# Shaping an antibody interface with methionine adenosyltransferase 2 subunit beta

The target is methionine adenosyltransferase 2 subunit beta from Rotaria sp. Silwood1, possibly a single domain of it: MVKQTTNNYTIVRPVFIYGAAIKQVRKTFVQWVTDGLLRNKTLQVVNDQIRTPTYVEDICVAIETIIKENQFGTFNLSGSQIITPFEMALKTATLLNIDTRLIIPVNENNFNEIVKRAKRSVVNIDKAKMLLNYNPLSFDEGIKKCFPV

The starting antibody Fv, numbered sequentially along each chain, is: VH: DVQLQESGPSLVKPSQTLSLTCSVTGDVNKRLLWSWIRKFPGNRLEYMGYVIRGGNVDYNPSLKSRISITRDTSKNQYYLDLNSVTTEDTATYYCANNKYEYWGQGTLVTVSA VL: DIVLTQSPATLSVTPGNSVSLSCRASQSVGKDLHWYQQKSHESPRLLIKAISIRLSGIPSRFSGSGSGTDFTLSINSVETEDFGMYFCQQTESDHETFGGGTKLEIK

This is the structural model for those sequences.
């Protein structure tokens, strides 16, 4: 009933969010990788799926702009780097100087499915760039923010 | 290169709290996890728990009601408190970094009336 | 809890001979089994991760094998510096456990 009285709303569609940990019940992918490797657990990590991981603070900045400037409509908020979860795990462990040999690449699909999924998984963020000045970090840049020196 | 050193009392009375400090020097900023492990007489090793640089802890379930692991990152120190000790808590206590890549020398703690 | 049973408790060997140390788990631990050495008056030293992955600086005479519940540490041509205690450890469960150890001593 209430939704029939307004057209002034915003839908935000983030993908594969990561960031610096705050105390939470559920681990993020990056926390899962670090906690597992630091405990000498083997991790099976997909290497045949493409993701555009999104740094959480980039989402927060975009939401602040939406509120402050009264931006309405639907915005895709994805990261700037096309990367597999296996590559994300390797980059995370390497940044933290953790032994990467316990990260085991696995495939859910064959190579042809990887190509098809890459084309489907990358969302267009031009609207957010233009209207929100959205300028997301790469995973290489964002992961450094998650583990400041 | 990382160096760890345990310190604290070598003798504790039953029912008291055992408190130990792990002091860390060297390249501490790239090390995220610090564990406490103890070795009983008779060579049995027991995982006690860990703390991550960000503050999250995990405890061995058999110790969960009595153990506290905390940290002071400004001092690069990590603390173990074990409450309500008995003579069965007599052991050599070790701290370790990155899940046993670097170990302290260990400190023997005797619990005796 | 996952119990790790090491055998034998003590193994006497003449330097130059080869030995095998056994670790048996009460349930499957997958690949999450690790081997440590502890010499007298020293802290434990991680030798091998995930059944068979030797850490940097560990001599090639050390090797690990096994799967599921049955695991072996092999030392080919034992040297005098190899004597001491050997422990297996599982990290499959959040309640990590160690085996009781095997003492490797000079015959």

All structures and outcomes here are model predictions, untested by experiment.

## Around target L38, R39 and R101

Candidate 1 combines VH L33F and VL L55H. VH L33 rests against target L38, while VL L55 only grazes target R101. The predicted interface after these substitutions is much less stable. No reliable pose emerges, so contacts cannot explain the loss. The starting design remains the parent sequence, the best so far and the basis for the next candidate.

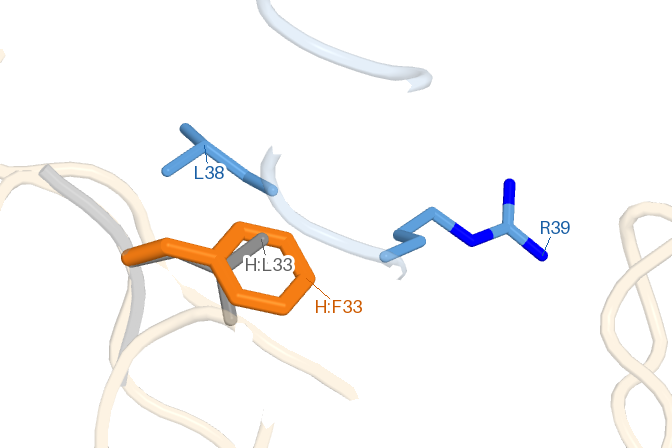
VH L33F beside target L38 and R39, with the old side chain gray, the new one orange and target residues blue. Dashes in these pictures mark polar contacts in a single prediction; the text goes by what most predictions agree on, which may be fewer bonds.

Candidate 2 carries VL I53A and E92A. VL I53 lies against target R101, and the VL E92 backbone hydrogen-bonds to target K41. With both alanines, the binder is predicted to grip far worse. Its placement is uncertain. Alanine can still form a backbone bond, so lost side-chain packing or lost negative charge is the likelier cause.

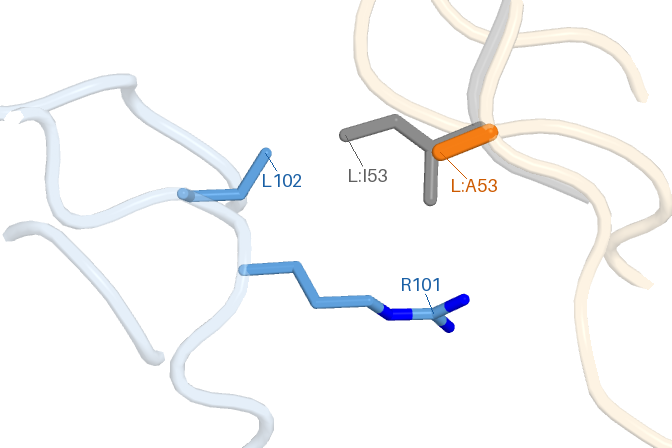
VL I53A near target R101 and L102, with the variant laid onto the earlier pose.

Candidate 3 pairs VH D58N with VL G30Y. VH D58 brushes target R39, and VL G30 has no lasting contact. Once the binder acquires these substitutions, the modelled complex is more stable, and both enter the parent sequence. VL Y30 meets target Q44, VH N58 makes no steady contact, and hydrogen bonds around target R39 rearrange. Either the tyrosine or the rearrangement might help.

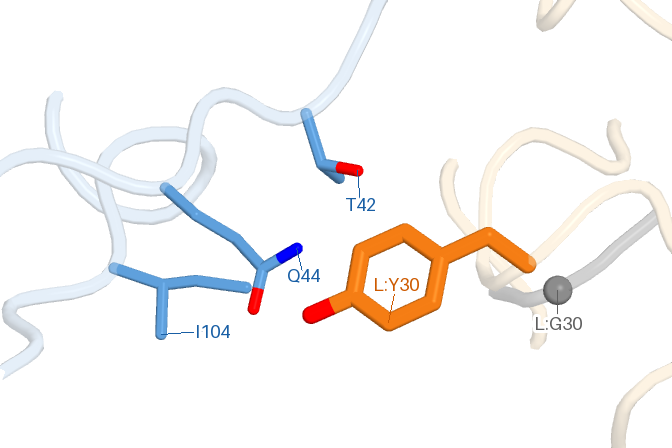
VL G30Y with target T42, Q44 and I104.

Candidate 4 introduces VH I52K and K99Q. VH I52 just reaches target D35. VH K99 touches target L38 and hydrogen-bonds through its backbone to L38 and N40. One would expect this variant to bind more tightly than the parent sequence, which it replaces. VH K52 forms a salt bridge with target D35. VH Q99 keeps the backbone bonds, adds one to the target L37 backbone and lies against L37 and N40. Both plausibly improve the polar fit, though their effects cannot be separated.

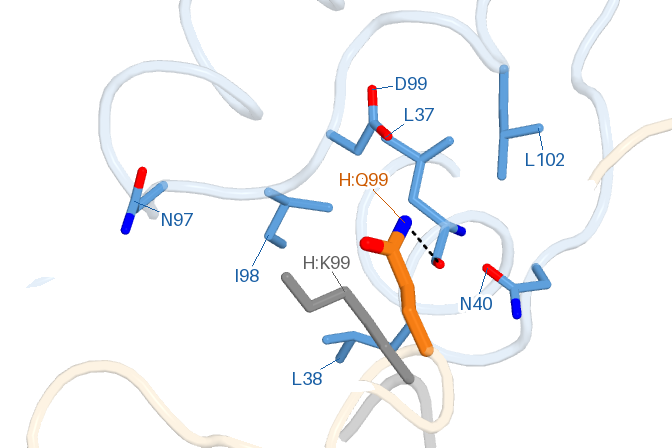
VH K99Q among target residues including L37, L38 and N40.

## The target stretch from R39 to Q44

Candidate 5 makes VH Y50K and VL D94S. VH Y50 leans on target R39, while VL D94 forms salt bridges with target R39 and K41 and a backbone bond to R39. With these substitutions included, the binder is predicted to fall far short of the parent sequence. No dependable pose results. Adding a positive charge and removing a negative one probably suits this basic patch poorly.

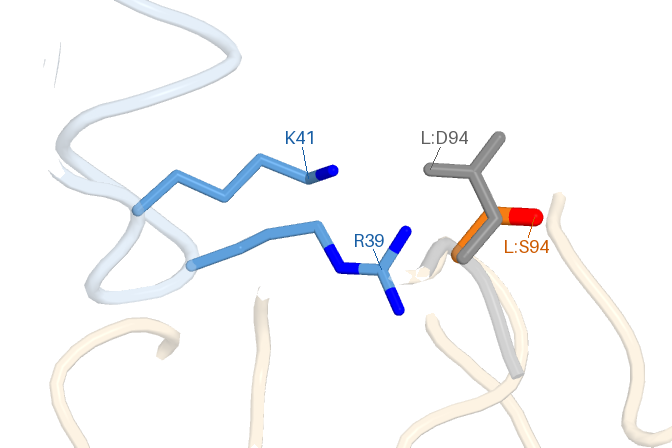
VL D94S near target R39 and K41, with the variant laid onto the earlier pose.

Candidate 6 tests VL Y30G and D32N. VL Y30 touches and hydrogen-bonds to target Q44. VL D32 contacts target K41 and bonds to the side chain and backbone of target T42. In predicted binding, the variant is on par with the parent sequence, which stays unchanged. VL N32 keeps both T42 bonds, while the K41 and Q44 contacts at these positions disappear. A neutral amide apparently suffices here, and the tyrosine seems dispensable in this combination.

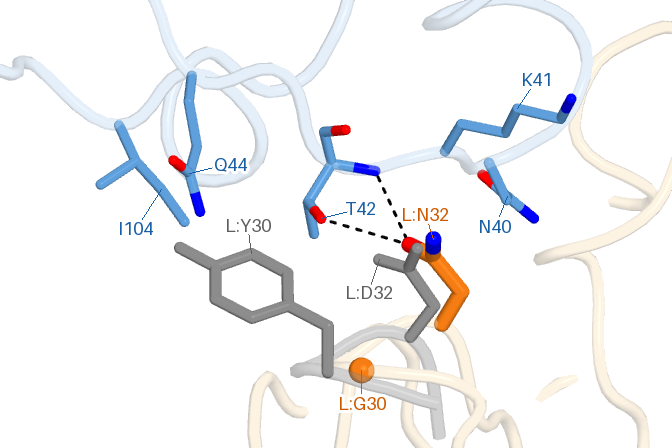
VL D32N and Y30G near target K41, T42 and Q44.

## The VH loops and the VL edge

Candidate 7 brings VH L32R, R53Y and N98V. VH L32 contacts target L38 and L96, VH R53 has no steady partner, and VH N98 touches target L38. The resulting interface is predicted to be more stable, and all three join the parent sequence.

VH R32 holds no contact, but VH Y53 now covers target L38, L96 and F147, and VH V98 stays on L38. VH R31 also gains target L95 and L96, and VH K30 gains target V149. The loops seem to cover this hydrophobic patch more fully, although no single substitution can take the credit.

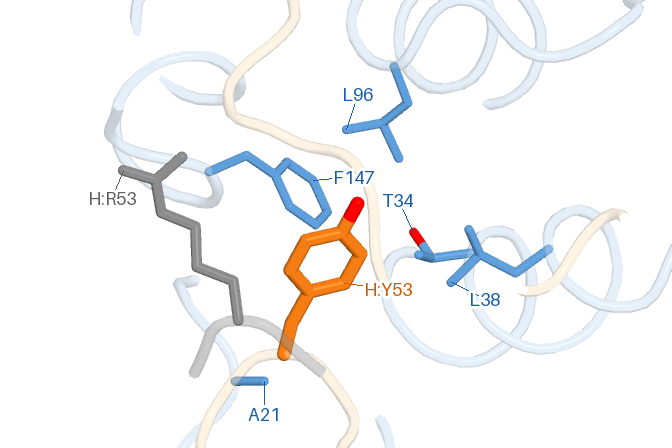
VH R53Y near target L38, L96 and F147, with the old binder laid onto the new pose.

Candidate 8 carries VL D32Q and R54W. VL D32 touches target K41 and bonds twice to T42, while VL R54 skims target R101. With this pair, the modelled grip is about the same, and the parent sequence stands. VL Q32 keeps the K41 contact but loses the T42 bonds, and the VL W54 backbone bonds to R101. Either these changes offset each other or the T42 bonds contribute little.

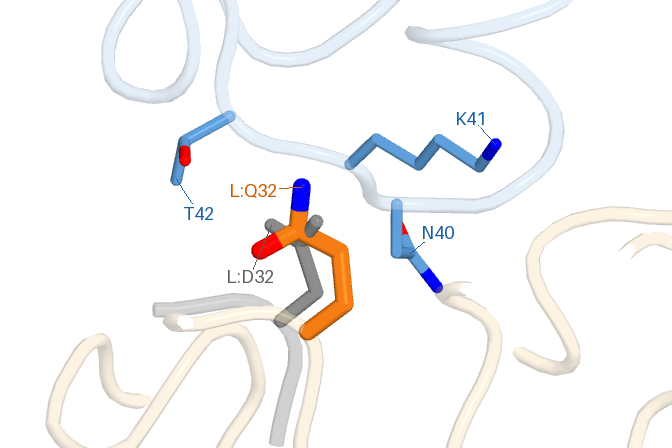
VL D32Q with target N40, K41 and T42.

Candidate 9 combines VH R31I and VL Y30G. VH R31 spans target L95, L96, F147 and V149 and hydrogen-bonds to the F147 backbone. VL Y30 no longer has a steady contact. If the binder takes both substitutions, the computed complex is less stable. Neither new residue engages the target, and VH K30 loses target V149. Given candidate 6, removing the arginine is the likelier cause: isoleucine is hydrophobic, but lacks its reach and hydrogen-bonding tip.

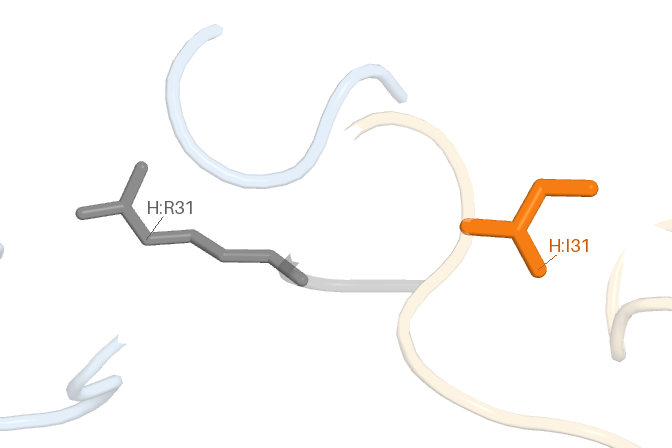
VH R31I, with the old binder laid onto the new pose and no target residue near enough to draw.

## Target D35, N40 and the D99 to L102 stretch

Candidate 10 makes VH K52R and VL I53V. VH K52 forms a salt bridge with target D35 despite lying near the positive target K27, and VL I53 touches target R101. One would expect weaker binding than with the parent sequence. VL V53 still reaches R101, but VH R52 has no stable contact, and VH N56 loses its bond to target Q24. The bulkier guanidinium group may not fit where lysine does, so keeping a charge need not keep a salt bridge.

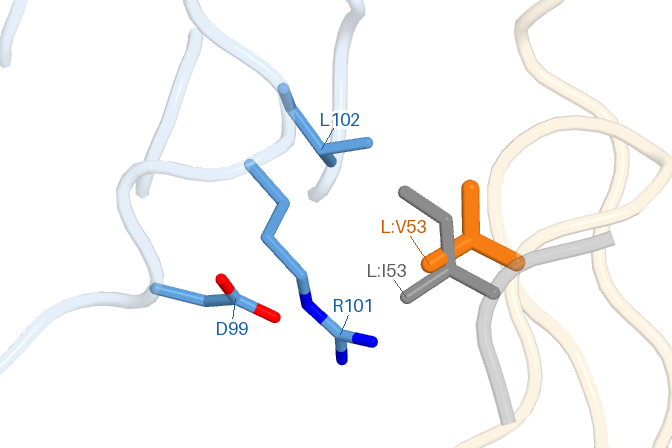
VL I53V with target D99, R101 and L102.

Candidate 11 introduces VL A50W and E96R. VL A50 lightly touches target T42 and L102, and VL E96 forms a salt bridge with target R39. Carrying both, the binder is predicted to underperform the parent sequence by a wide margin. VL W50 contacts target N40, T42, D99 and L102 and bonds to the N40 backbone. VL R96 stays against R39, now placing two positive charges together. That reversal plausibly outweighs any benefit from the tryptophan's added contacts.

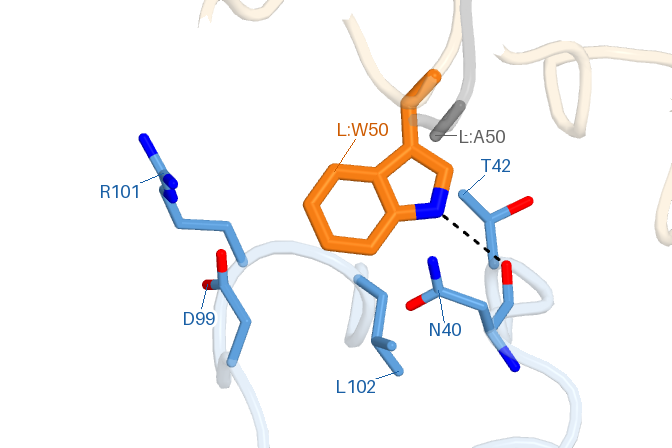
VL A50W among target N40, T42, D99, R101 and L102.

## The surroundings of target L38

Candidate 12 tests VH Y53I and Q99V. VH Y53 covers target L38, L96 and F147, while VH Q99 touches L38 and bonds through its backbone to target N40. For predicted binding, the pair makes the binder far inferior to the parent sequence. VH I53 has no steady contact, VH V99 keeps only the backbone bond, and VH R31 loses target L95 and V149. Short, branched side chains probably cannot reach this surface from these positions.

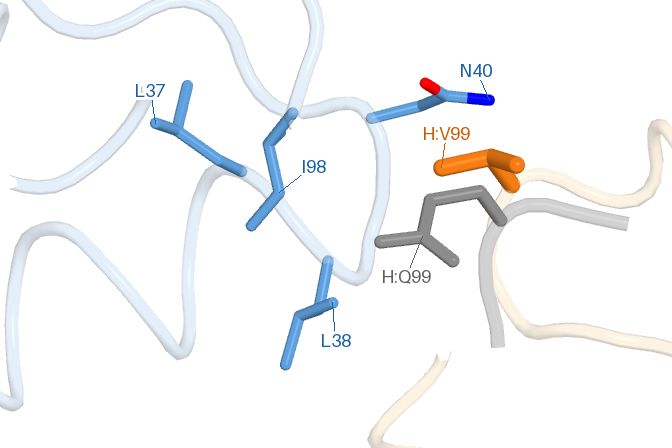
VH Q99V with target L37, L38, N40 and I98.

Candidate 13 pairs VH V98W with VL I53R. VH V98 sits against target L38, and VL I53 against target R101. The interface after these changes is computed to be much less stable. Without a trustworthy pose, reasons are tentative: tryptophan may crowd L38, and arginine may repel R101.

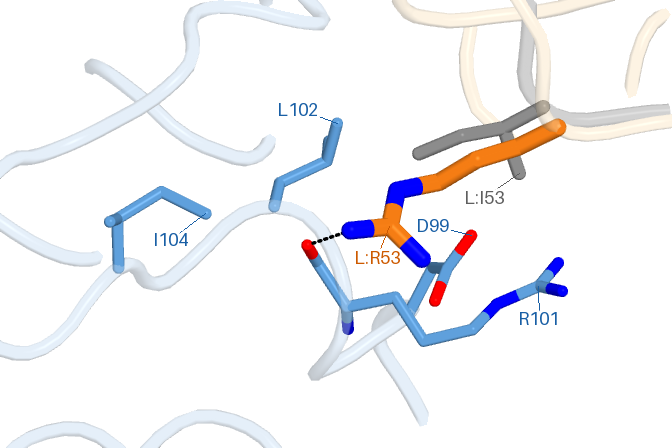
VL I53R with target D99, R101, L102 and I104.

Candidate 14 combines VH R31I, VH Y53K and VL Y30K. Together, VH R31 and Y53 cover target L38, L95, L96, F147 and V149, while VL Y30 has no steady partner. With these substitutions, the binder is predicted to grip worse. None of the new residues holds a contact, the pose shifts, and VH R32 moves onto target L96. Uncovering the hydrophobic patch likely explains the loss.

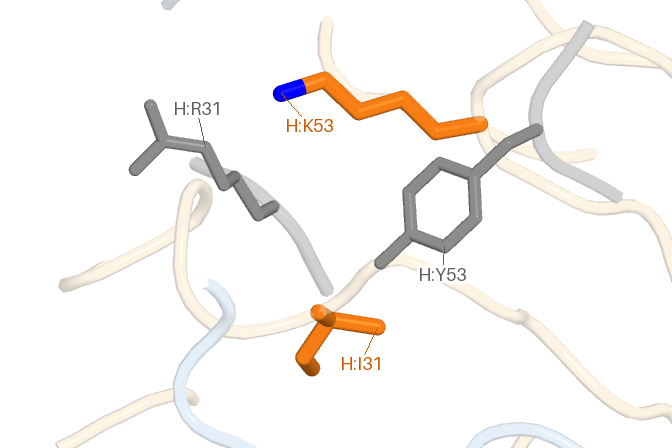
VH R31I and Y53K, with the old binder laid onto the new pose and no target residue near enough to draw.

## The whole interface

The best design is candidate 7, carrying VH L32R, I52K, R53Y, D58N, N98V and K99Q, with VL G30Y. It is predicted to bind far better than the start, and its modelled interface is moderately confident.

Its sequence is: VH: DVQLQESGPSLVKPSQTLSLTCSVTGDVNKRRLWSWIRKFPGNRLEYMGYVKYGGNVNYNPSLKSRISITRDTSKNQYYLDLNSVTTEDTATYYCANVQYEYWGQGTLVTVSA VL: DIVLTQSPATLSVTPGNSVSLSCRASQSVYKDLHWYQQKSHESPRLLIKAISIRLSGIPSRFSGSGSGTDFTLSINSVETEDFGMYFCQQTESDHETFGGGTKLEIK

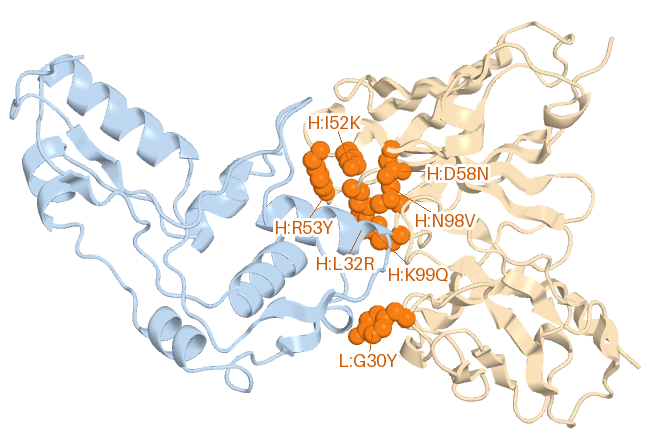
The final complex, with the target pale blue, the binder pale orange and side chains that differ from the start as orange spheres.

The predictions favor long or aromatic side chains over the target's hydrophobic patch of L38, L95, L96, F147 and V149. Arginine at VH 31 and tyrosine at VH 53 cover it, with a compact valine at VH 98 and glutamine at VH 99 beside L38. They also favor complementary charges: lysine at VH 52 for target D35, and acidic residues at VL 94 and 96, alongside VH Y50, around target R39. Isoleucine remains the preferred residue at VL 53 against target R101, while VL 30, 32 and 54 appear more tolerant.

The predictions disfavor new positive charge near target R39, short branched replacements at VH 31, 53 and 99, and possibly large aromatics at VH 33 and 98. Because every candidate changes several residues, each of these preferences is an inference.